The target is an oxidoreductase from Gammaproteobacteria, possibly just one domain of it.

Target sequence: MKLGIIGLGDIAQKAYLPYITQLAGVELVFSTRSSEVMKSLAQQYRISEVCSDYRELLKSGVDAVMIHAATSAHVQLAKFFLEKGVPTFVDKPLADNADDVDVLYELAISKGVPLYVALIAAIFPFTTSM

The site combines loops around R33 and D53 with helical surfaces carrying R55, E56 and the stretch from S72 to F80. The binder is an antibody Fv.

Starting design: VH: EVQLVESGGGLIQPGGSLRLSCAASGFTFSEYWMSWVRQAPGKGLEWVSVIEDGGSTYYADSVKGRFTISRDNSKNTLYLQMSSLRAEDTAVYYCAREDVIGLAYWGQGTMVTVSS VL: DIQMTQSPFTLSASVGDRVTITCRASQSISYSLNWYQQKPGKAPKLLIYAADLLLSGVPSRFSGSESGTDFTLTISSLQPEDFATYYCQQDRGDPLTFGQGTKVEIK

Here is the predicted structure of the unmutated complex.
Amino acid sequence: MKLGIIGLGDIAQKAYLPYITQLAGVELVFSTRSSEVMKSLAQQYRISEVCSDYRELLKSGVDAVMIHAATSAHVQLAKFFLEKGVPTFVDKPLADNADDVDVLYELAISKGVPLYVALIAAIFPFTTSM
Amino acid sequence: EVQLVESGGGLIQPGGSLRLSCAASGFTFSEYWMSWVRQAPGKGLEWVSVIEDGGSTYYADSVKGRFTISRDNSKNTLYLQMSSLRAEDTAVYYCAREDVIGLAYWGQGTMVTVSS
Amino acid sequence: DIQMTQSPFTLSASVGDRVTITCRASQSISYSLNWYQQKPGKAPKLLIYAADLLLSGVPSRFSGSESGTDFTLTISSLQPEDFATYYCQQDRGDPLTFGQGTKVEIK
Repeated sequence: MKLGIIGLGDIAQKAYLPYITQLAGVELVFSTRSSEVMKSLAQQYRISEVCSDYRELLKSGVDAVMIHAATSAHVQLAKFFLEKGVPTFVDKPLADNADDVDVLYELAISKGVPLYVALIAAIFPFTTSM
Repeated sequence: EVQLVESGGGLIQPGGSLRLSCAASGFTFSEYWMSWVRQAPGKGLEWVSVIEDGGSTYYADSVKGRFTISRDNSKNTLYLQMSSLRAEDTAVYYCAREDVIGLAYWGQGTMVTVSS
Repeated sequence: DIQMTQSPFTLSASVGDRVTITCRASQSISYSLNWYQQKPGKAPKLLIYAADLLLSGVPSRFSGSESGTDFTLTISSLQPEDFATYYCQQDRGDPLTFGQGTKVEIK
């Protein structure tokens, strides 16, 4: 399974990077525009692939994506991956307004693609026991 | 609400210098890349420069060595220091916030006229 | 540098017409193509990102498509507020480059 990670804010680094980097059968591809975050990843974790551009994750052949970017980018990033048939996890909140939320769920349904919204730290607590 | 307000435009002679400012509000300024884009009267858009959240800078070849982009995160302000100005630098200069999806927010621009 | 060649420079159309604007990249840019609308005396407005995705609030009569290095913006039924100049822009690499623009005018 190849999992794309977009944005590497404090929540992602603290909550699940120590655990998901150790999961068997999961290959991680990171996307961040921040040179500081890239440097931090190289120093703290052995990261196999990092992209500066979220669109490059499609070329990497990801099976799913997890979006940790700023809330202002959630709708546009989720729309990109849902339109391309990629299962998408988005850190809470999904969007700043109800109309955008409705658009994304309607898109996910029309494409037959899973869309999940949660605090990402809550999704992985028992997967880290491996 | 995201707002970008450019200032500092005016009339300047060739070879002169001018500093543009862009006051930003409604977002966490230090987290975003900021760009200058210019448009000569009756002409198309030309990207001029970008400064990253970490301070790295990039320039179009047409302005490299003459223009310096900078930011002051404590004042939420973007700057463009222009020197050795030429007639072809005459344009409206826009400040833009560069989002991951493109140039989503623009100011209304400030006019720079370089004429003898 | 990646050059963006936009055509036509000017397009005359009537309300209700289907309008198509093309943009060609000098090399492969994948999905890294944006479309902007600019009305006289106003700043540009981002309409479409990643070649074919509409920003929130952009009417569904706008659409984008790509085939290789050729990109199109289509307005399916032109409205009075759509008379403007349209620009494509690549963000695959620095320097960011725009097409020359297409002015859509009342016929």

Numbering is sequential along each chain, and residues without a heavy-chain or light-chain label belong to the target. All structures and binding effects described here are predicted rather than measured.

## Variant 1: two acids in CDR-H3

Heavy-chain V100E and A104D together are predicted to stabilize the complex. The valine packs against R33, Y54 and L77, whereas the glutamate lies against A69 and L77. The new aspartate only grazes S72, but heavy-chain Y32 and D99 gain contacts there, so the loop may be settling differently. Neither change is isolated, and both enter the working design.

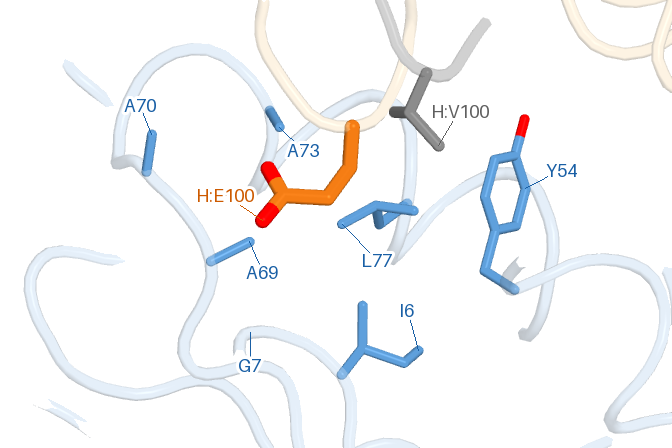
Heavy-chain V100E near Y54, A69 and L77, with the old side chain gray, the new one orange and target residues blue. Only one of the repeated predictions is pictured each time, with dashes for its possible hydrogen bonds; some don't hold up in repeat predictions, and the text doesn't count them.

## Variant 2: lysine in CDR-L2

Light-chain L55K leaves predicted affinity about the same. The lysine rests against Q76, which the leucine hardly reaches, but light-chain S32 loses its hydrogen bond to D53, possibly offsetting the added contact. The change is not kept.

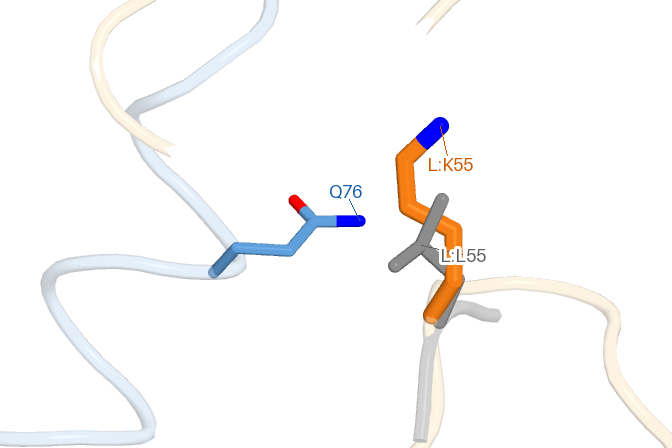
Light-chain L55K beside target Q76.

## Variant 3: a smaller ring in CDR-H1

Heavy-chain W33H makes little difference to predicted binding. Histidine keeps the tryptophan's contact with S34 but not R33, and heavy-chain E52 stops hydrogen bonding to S34. Those contacts seem dispensable here, though the working design retains tryptophan.

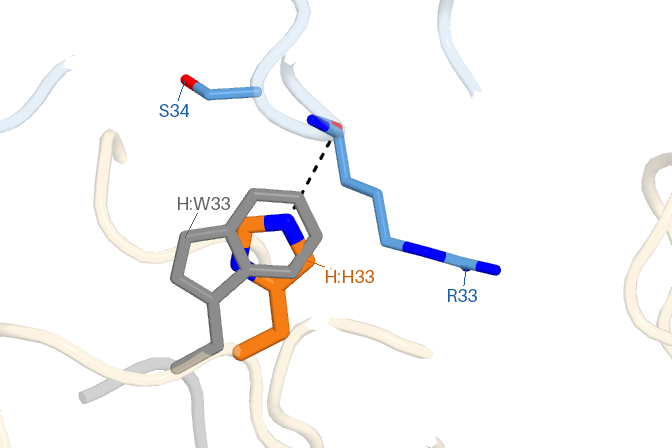
Heavy-chain W33H beside target R33 and S34.

## Variant 4: across the light-chain loops

Light-chain S30G, L55K and D94N are neutral together, by the model. Glycine gives up marginal contacts with E56 and K59, lysine again meets Q76, and light-chain residue 94 has no lasting contact in either form. None is adopted here.

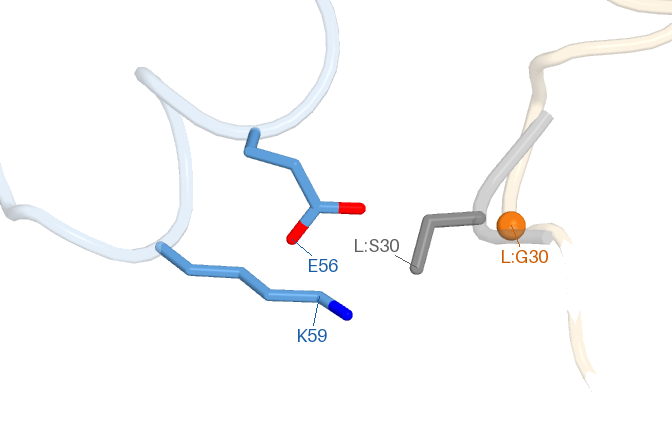
Light-chain S30G near target E56 and K59.

## Variant 5: leucine in CDR-L1

With light-chain Y31L, predicted affinity is higher. The tyrosine packs against R55 and makes a backbone hydrogen bond to it. Leucine drops that bond but contacts both R55 and F80, suggesting that a compact hydrophobic group fits well between the arginine's carbon chain and the phenyl ring. The change is kept.

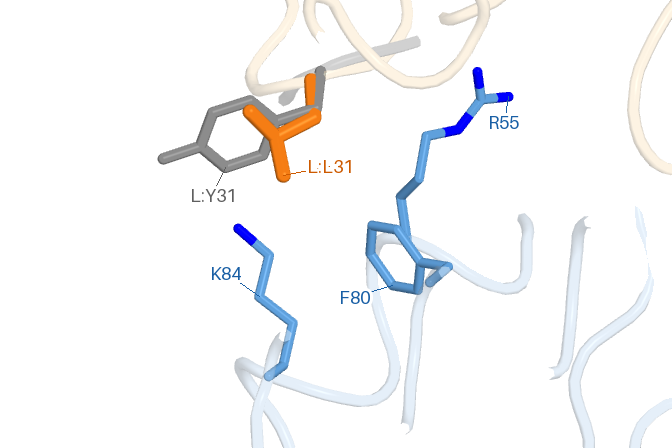
Light-chain Y31L with target R55, F80 and K84.

## Variant 6: changes in three loops

Heavy-chain W33V and E100F with light-chain L54Q give a large predicted loss. The original residues contact R33 and S34, A69 and L77, and K79, respectively. No reliable bound structure emerges, so the new contacts are unknown. Phenylalanine might crowd the glutamate's niche, but the blame cannot be assigned, and all three are dropped.

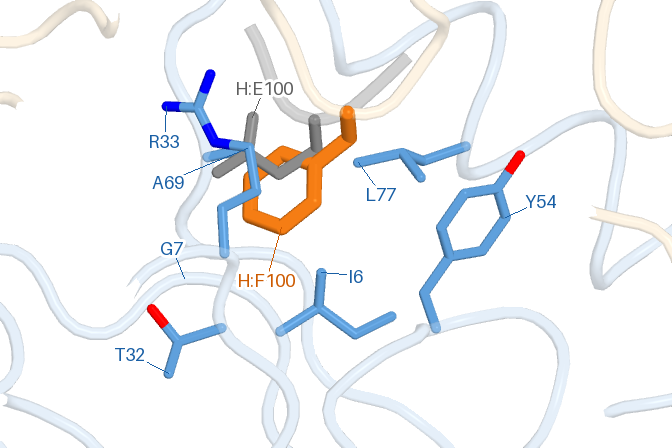
Heavy-chain E100F among target T32, R33, Y54, A69 and L77.

## Variant 7: aliphatic for polar

Heavy-chain D99L with light-chain Y49V is far less likely to bind, by the model. The aspartate hydrogen bonds to S72, and the framework tyrosine to the backbone of Q76. Neither replacement side chain can form such bonds, a plausible cause, although the variant cannot be placed on the target with confidence. Both are discarded.

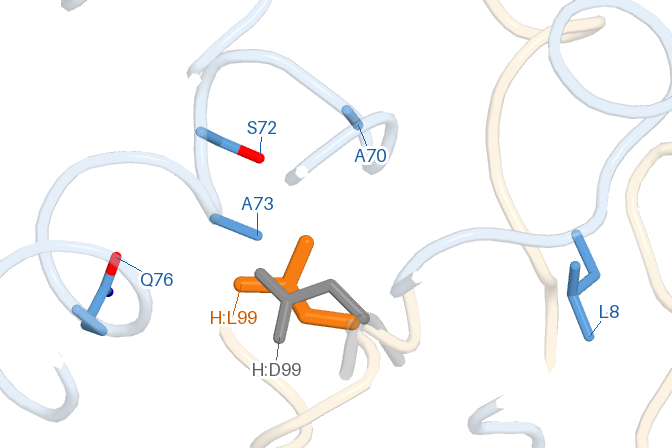
Heavy-chain D99L near target S72, A73 and Q76.

## Variant 8: methionine and serine

Heavy-chain E98M with light-chain L53S is predicted to impair binding. The glutamate's salt bridge to R33 becomes a glancing contact, and serine scarcely reaches F80, where leucine packs. Light-chain S32 also loses a hydrogen bond to R55. Either change could be responsible, and neither is kept.

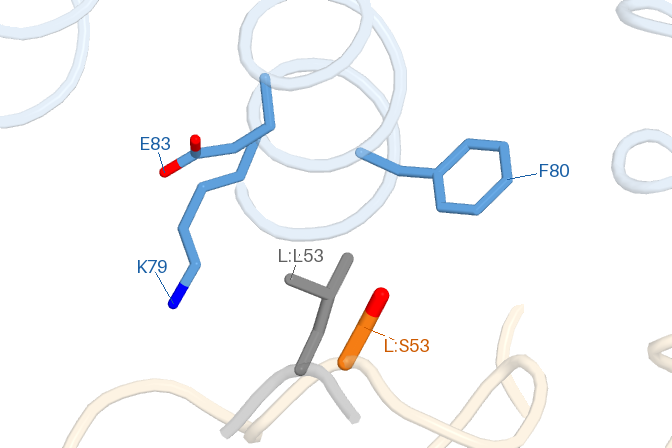
Light-chain L53S beside target K79, F80 and E83.

## Variant 9: two glutamates and a leucine

Heavy-chain E52Y and E98L with light-chain L55K produce a predicted gain. Tyrosine gives up the glutamate's hydrogen bond to S34 and lies against both R33 and S34. Leucine replaces the R33 salt bridge with packing, and lysine meets Q76. Heavy-chain D53 and E100 also gain hydrogen bonds, to S34 and T32 respectively.

Since the lysine is neutral alone in an earlier background, the benefit probably comes from enclosing R33, whose carbon chain and flat guanidinium group can both pack against nonpolar surfaces. All three changes join the working design.

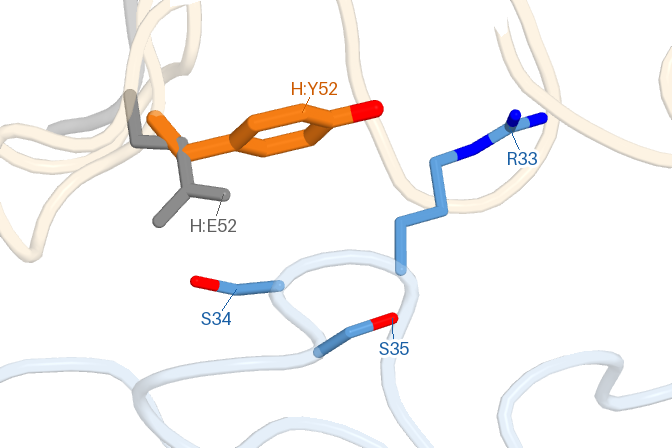
Heavy-chain E52Y with target R33, S34 and S35.

## Variant 10: proline and glycine exchanges

Heavy-chain E31P, S56G and G102Y are predicted to destabilize the complex severely. Beforehand, the glutamate brushes I11 and A70, the serine contacts E36, and the glycine just reaches R33. No trustworthy pose remains to explain the result. Altered backbone flexibility or the tyrosine's bulk could disturb the loops, and the set is rejected.

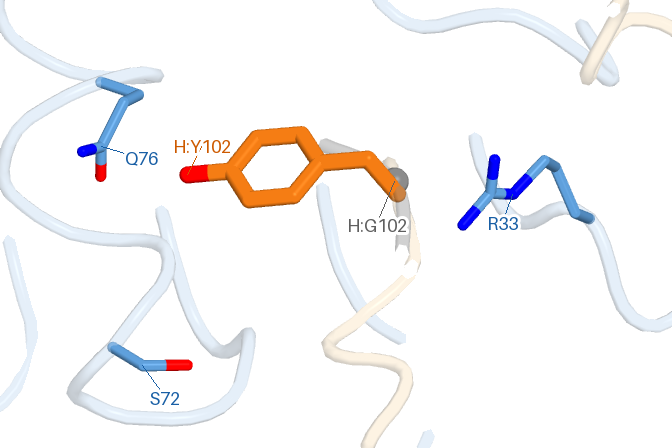
Heavy-chain G102Y near target R33, S72 and Q76.

## Variant 11: an isomer and a charge

Predicted affinity is much lower with heavy-chain I101L and light-chain N34K. Leucine keeps the isoleucine's packing on Y54, A73, Q76 and L77, yet heavy-chain residues 99 to 101 all lose their backbone hydrogen bonds to R33. Heavy-chain L98 also loses that arginine, although light-chain D91 gains a bond to it.

The lysine lacks even the asparagine's faint contact with R55. Its charge near two target arginines, or the leucine's different branching, may displace R33. Neither change is kept.

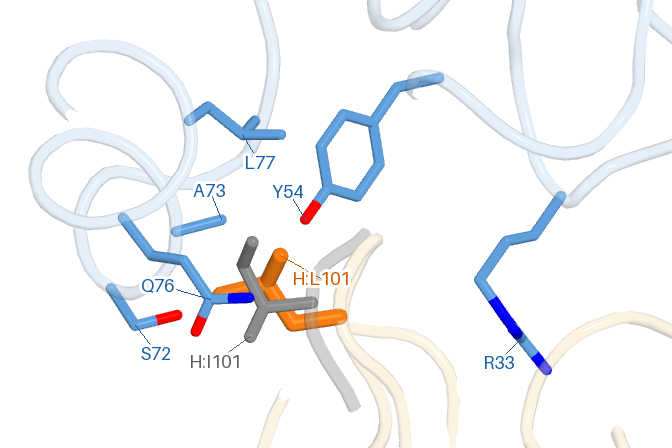
Heavy-chain I101L among target R33, Y54, A73, Q76 and L77.

## Variant 12: methionine in CDR-H3

Heavy-chain L98M has essentially no effect on predicted affinity, and leucine stays. Both side chains pack against R33, though heavy-chain D99 and light-chain D91 each lose a backbone hydrogen bond. This tolerance casts suspicion on light-chain L53S in variant 8, although the backgrounds differ.

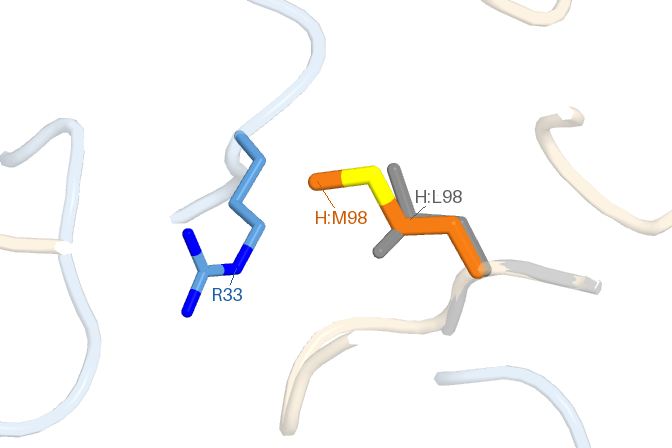
Heavy-chain L98M beside target R33.

## Variant 13: one smaller, one larger

Heavy-chain I101V with light-chain S32Y is less likely to bind, by the model. The shorter valine retains Q76 and L77 but no longer reaches Y54 or A73. Tyrosine trades the serine's hydrogen bonds to D53 and R55 for packing and a bond to E56. Either the thinner hydrophobic contact or the rearranged polar network may matter, and the working design stands.

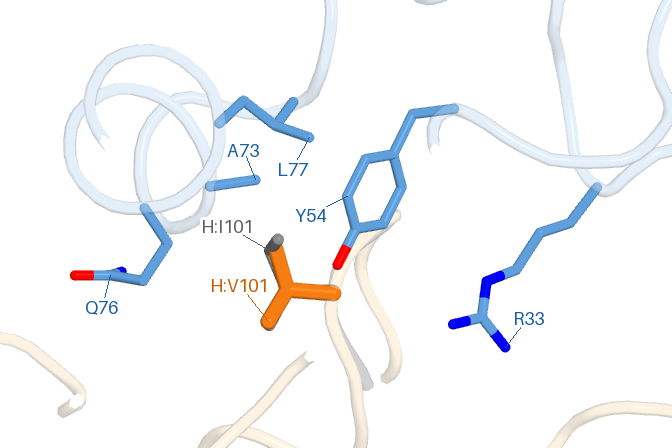
Heavy-chain I101V with target R33, Y54, A73, Q76 and L77.

## Variant 14: branching in CDR-L1

Light-chain L31I leaves modelled binding roughly unchanged. Isoleucine covers R55 and F80 as leucine does, while light-chain D91 loses a backbone hydrogen bond to R55. Aliphatic character seems to count more than branching here, and leucine is retained.

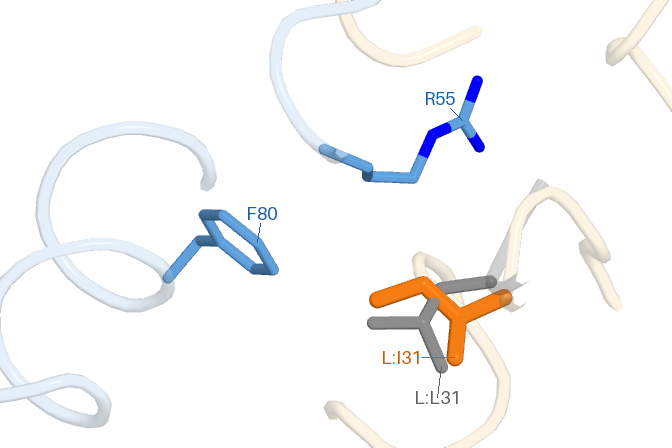
Light-chain L31I beside target R55 and F80.

## Variant 15: two changes in CDR-L3

Light-chain D94N and L96F are predicted to improve binding, and both are kept. Neither original residue makes a steady target contact, and of the replacements only phenylalanine brushes R33. Light-chain S32 and D91 even lose hydrogen bonds to R55, so the contacts do not explain the gain. The asparagine's presence in neutral variant 4 points tentatively to the phenylalanine.

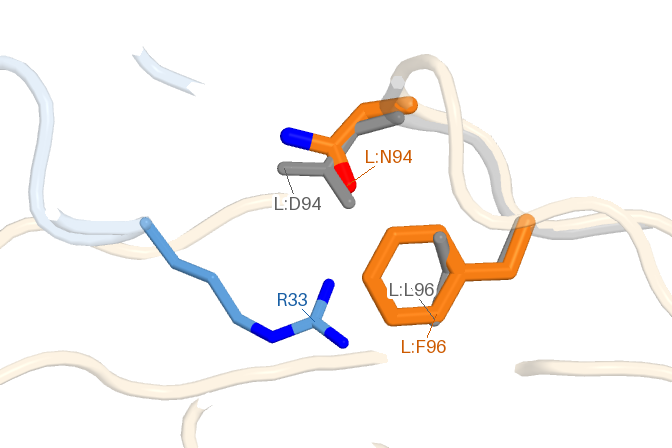
Light-chain L96F and D94N with target R33.

## What the target wants

Variant 15 is the best design overall, with a large predicted gain over the start. It carries heavy-chain E52Y, E98L, V100E and A104D, plus light-chain Y31L, L55K, D94N and L96F.

Final design: VH: EVQLVESGGGLIQPGGSLRLSCAASGFTFSEYWMSWVRQAPGKGLEWVSVIYDGGSTYYADSVKGRFTISRDNSKNTLYLQMSSLRAEDTAVYYCARLDEIGLDYWGQGTMVTVSS VL: DIQMTQSPFTLSASVGDRVTITCRASQSISLSLNWYQQKPGKAPKLLIYAADLLKSGVPSRFSGSESGTDFTLTISSLQPEDFATYYCQQDRGNPFTFGQGTKVEIK

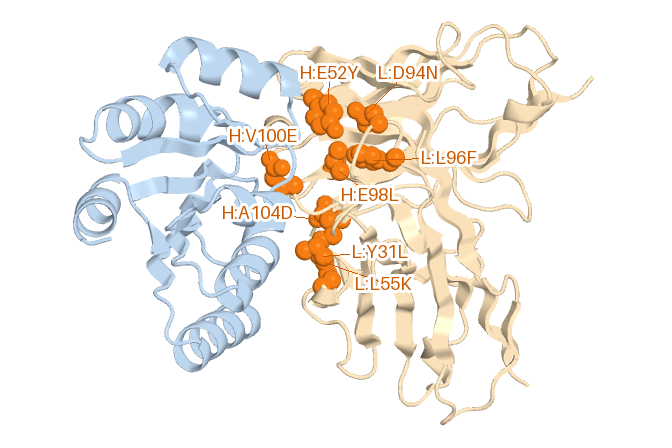
The final complex, with the target pale blue, the binder pale orange and side chains that differ from the start as orange spheres.

The predictions favor surrounding R33 with packing groups: aromatics at heavy-chain 33 and 52, and leucine or methionine at heavy-chain 98. Heavy-chain residues 99 to 101 hold it through backbone hydrogen bonds, while light-chain D91 supplies the countercharge. Nearby, the favored arrangement has heavy-chain D99 and E100 bonding to S72 and T32, and heavy-chain I101 spanning Y54, A73, Q76 and L77.

Around F80, the model favors leucine or isoleucine at light-chain 31 and leucine at light-chain 53. Polar contacts complete the interface, with light-chain S32 meeting D53, light-chain Y49 meeting Q76 and light-chain R92 pairing with E56.

The predicted losses all come from combined changes, so the warnings are provisional. Avoid stripping the hydrogen-bonding groups from heavy-chain 99 and light-chain 49, adding large rings at heavy-chain 100 or 102, reshaping heavy-chain I101, shrinking light-chain L53, or placing a positive charge at light-chain 34.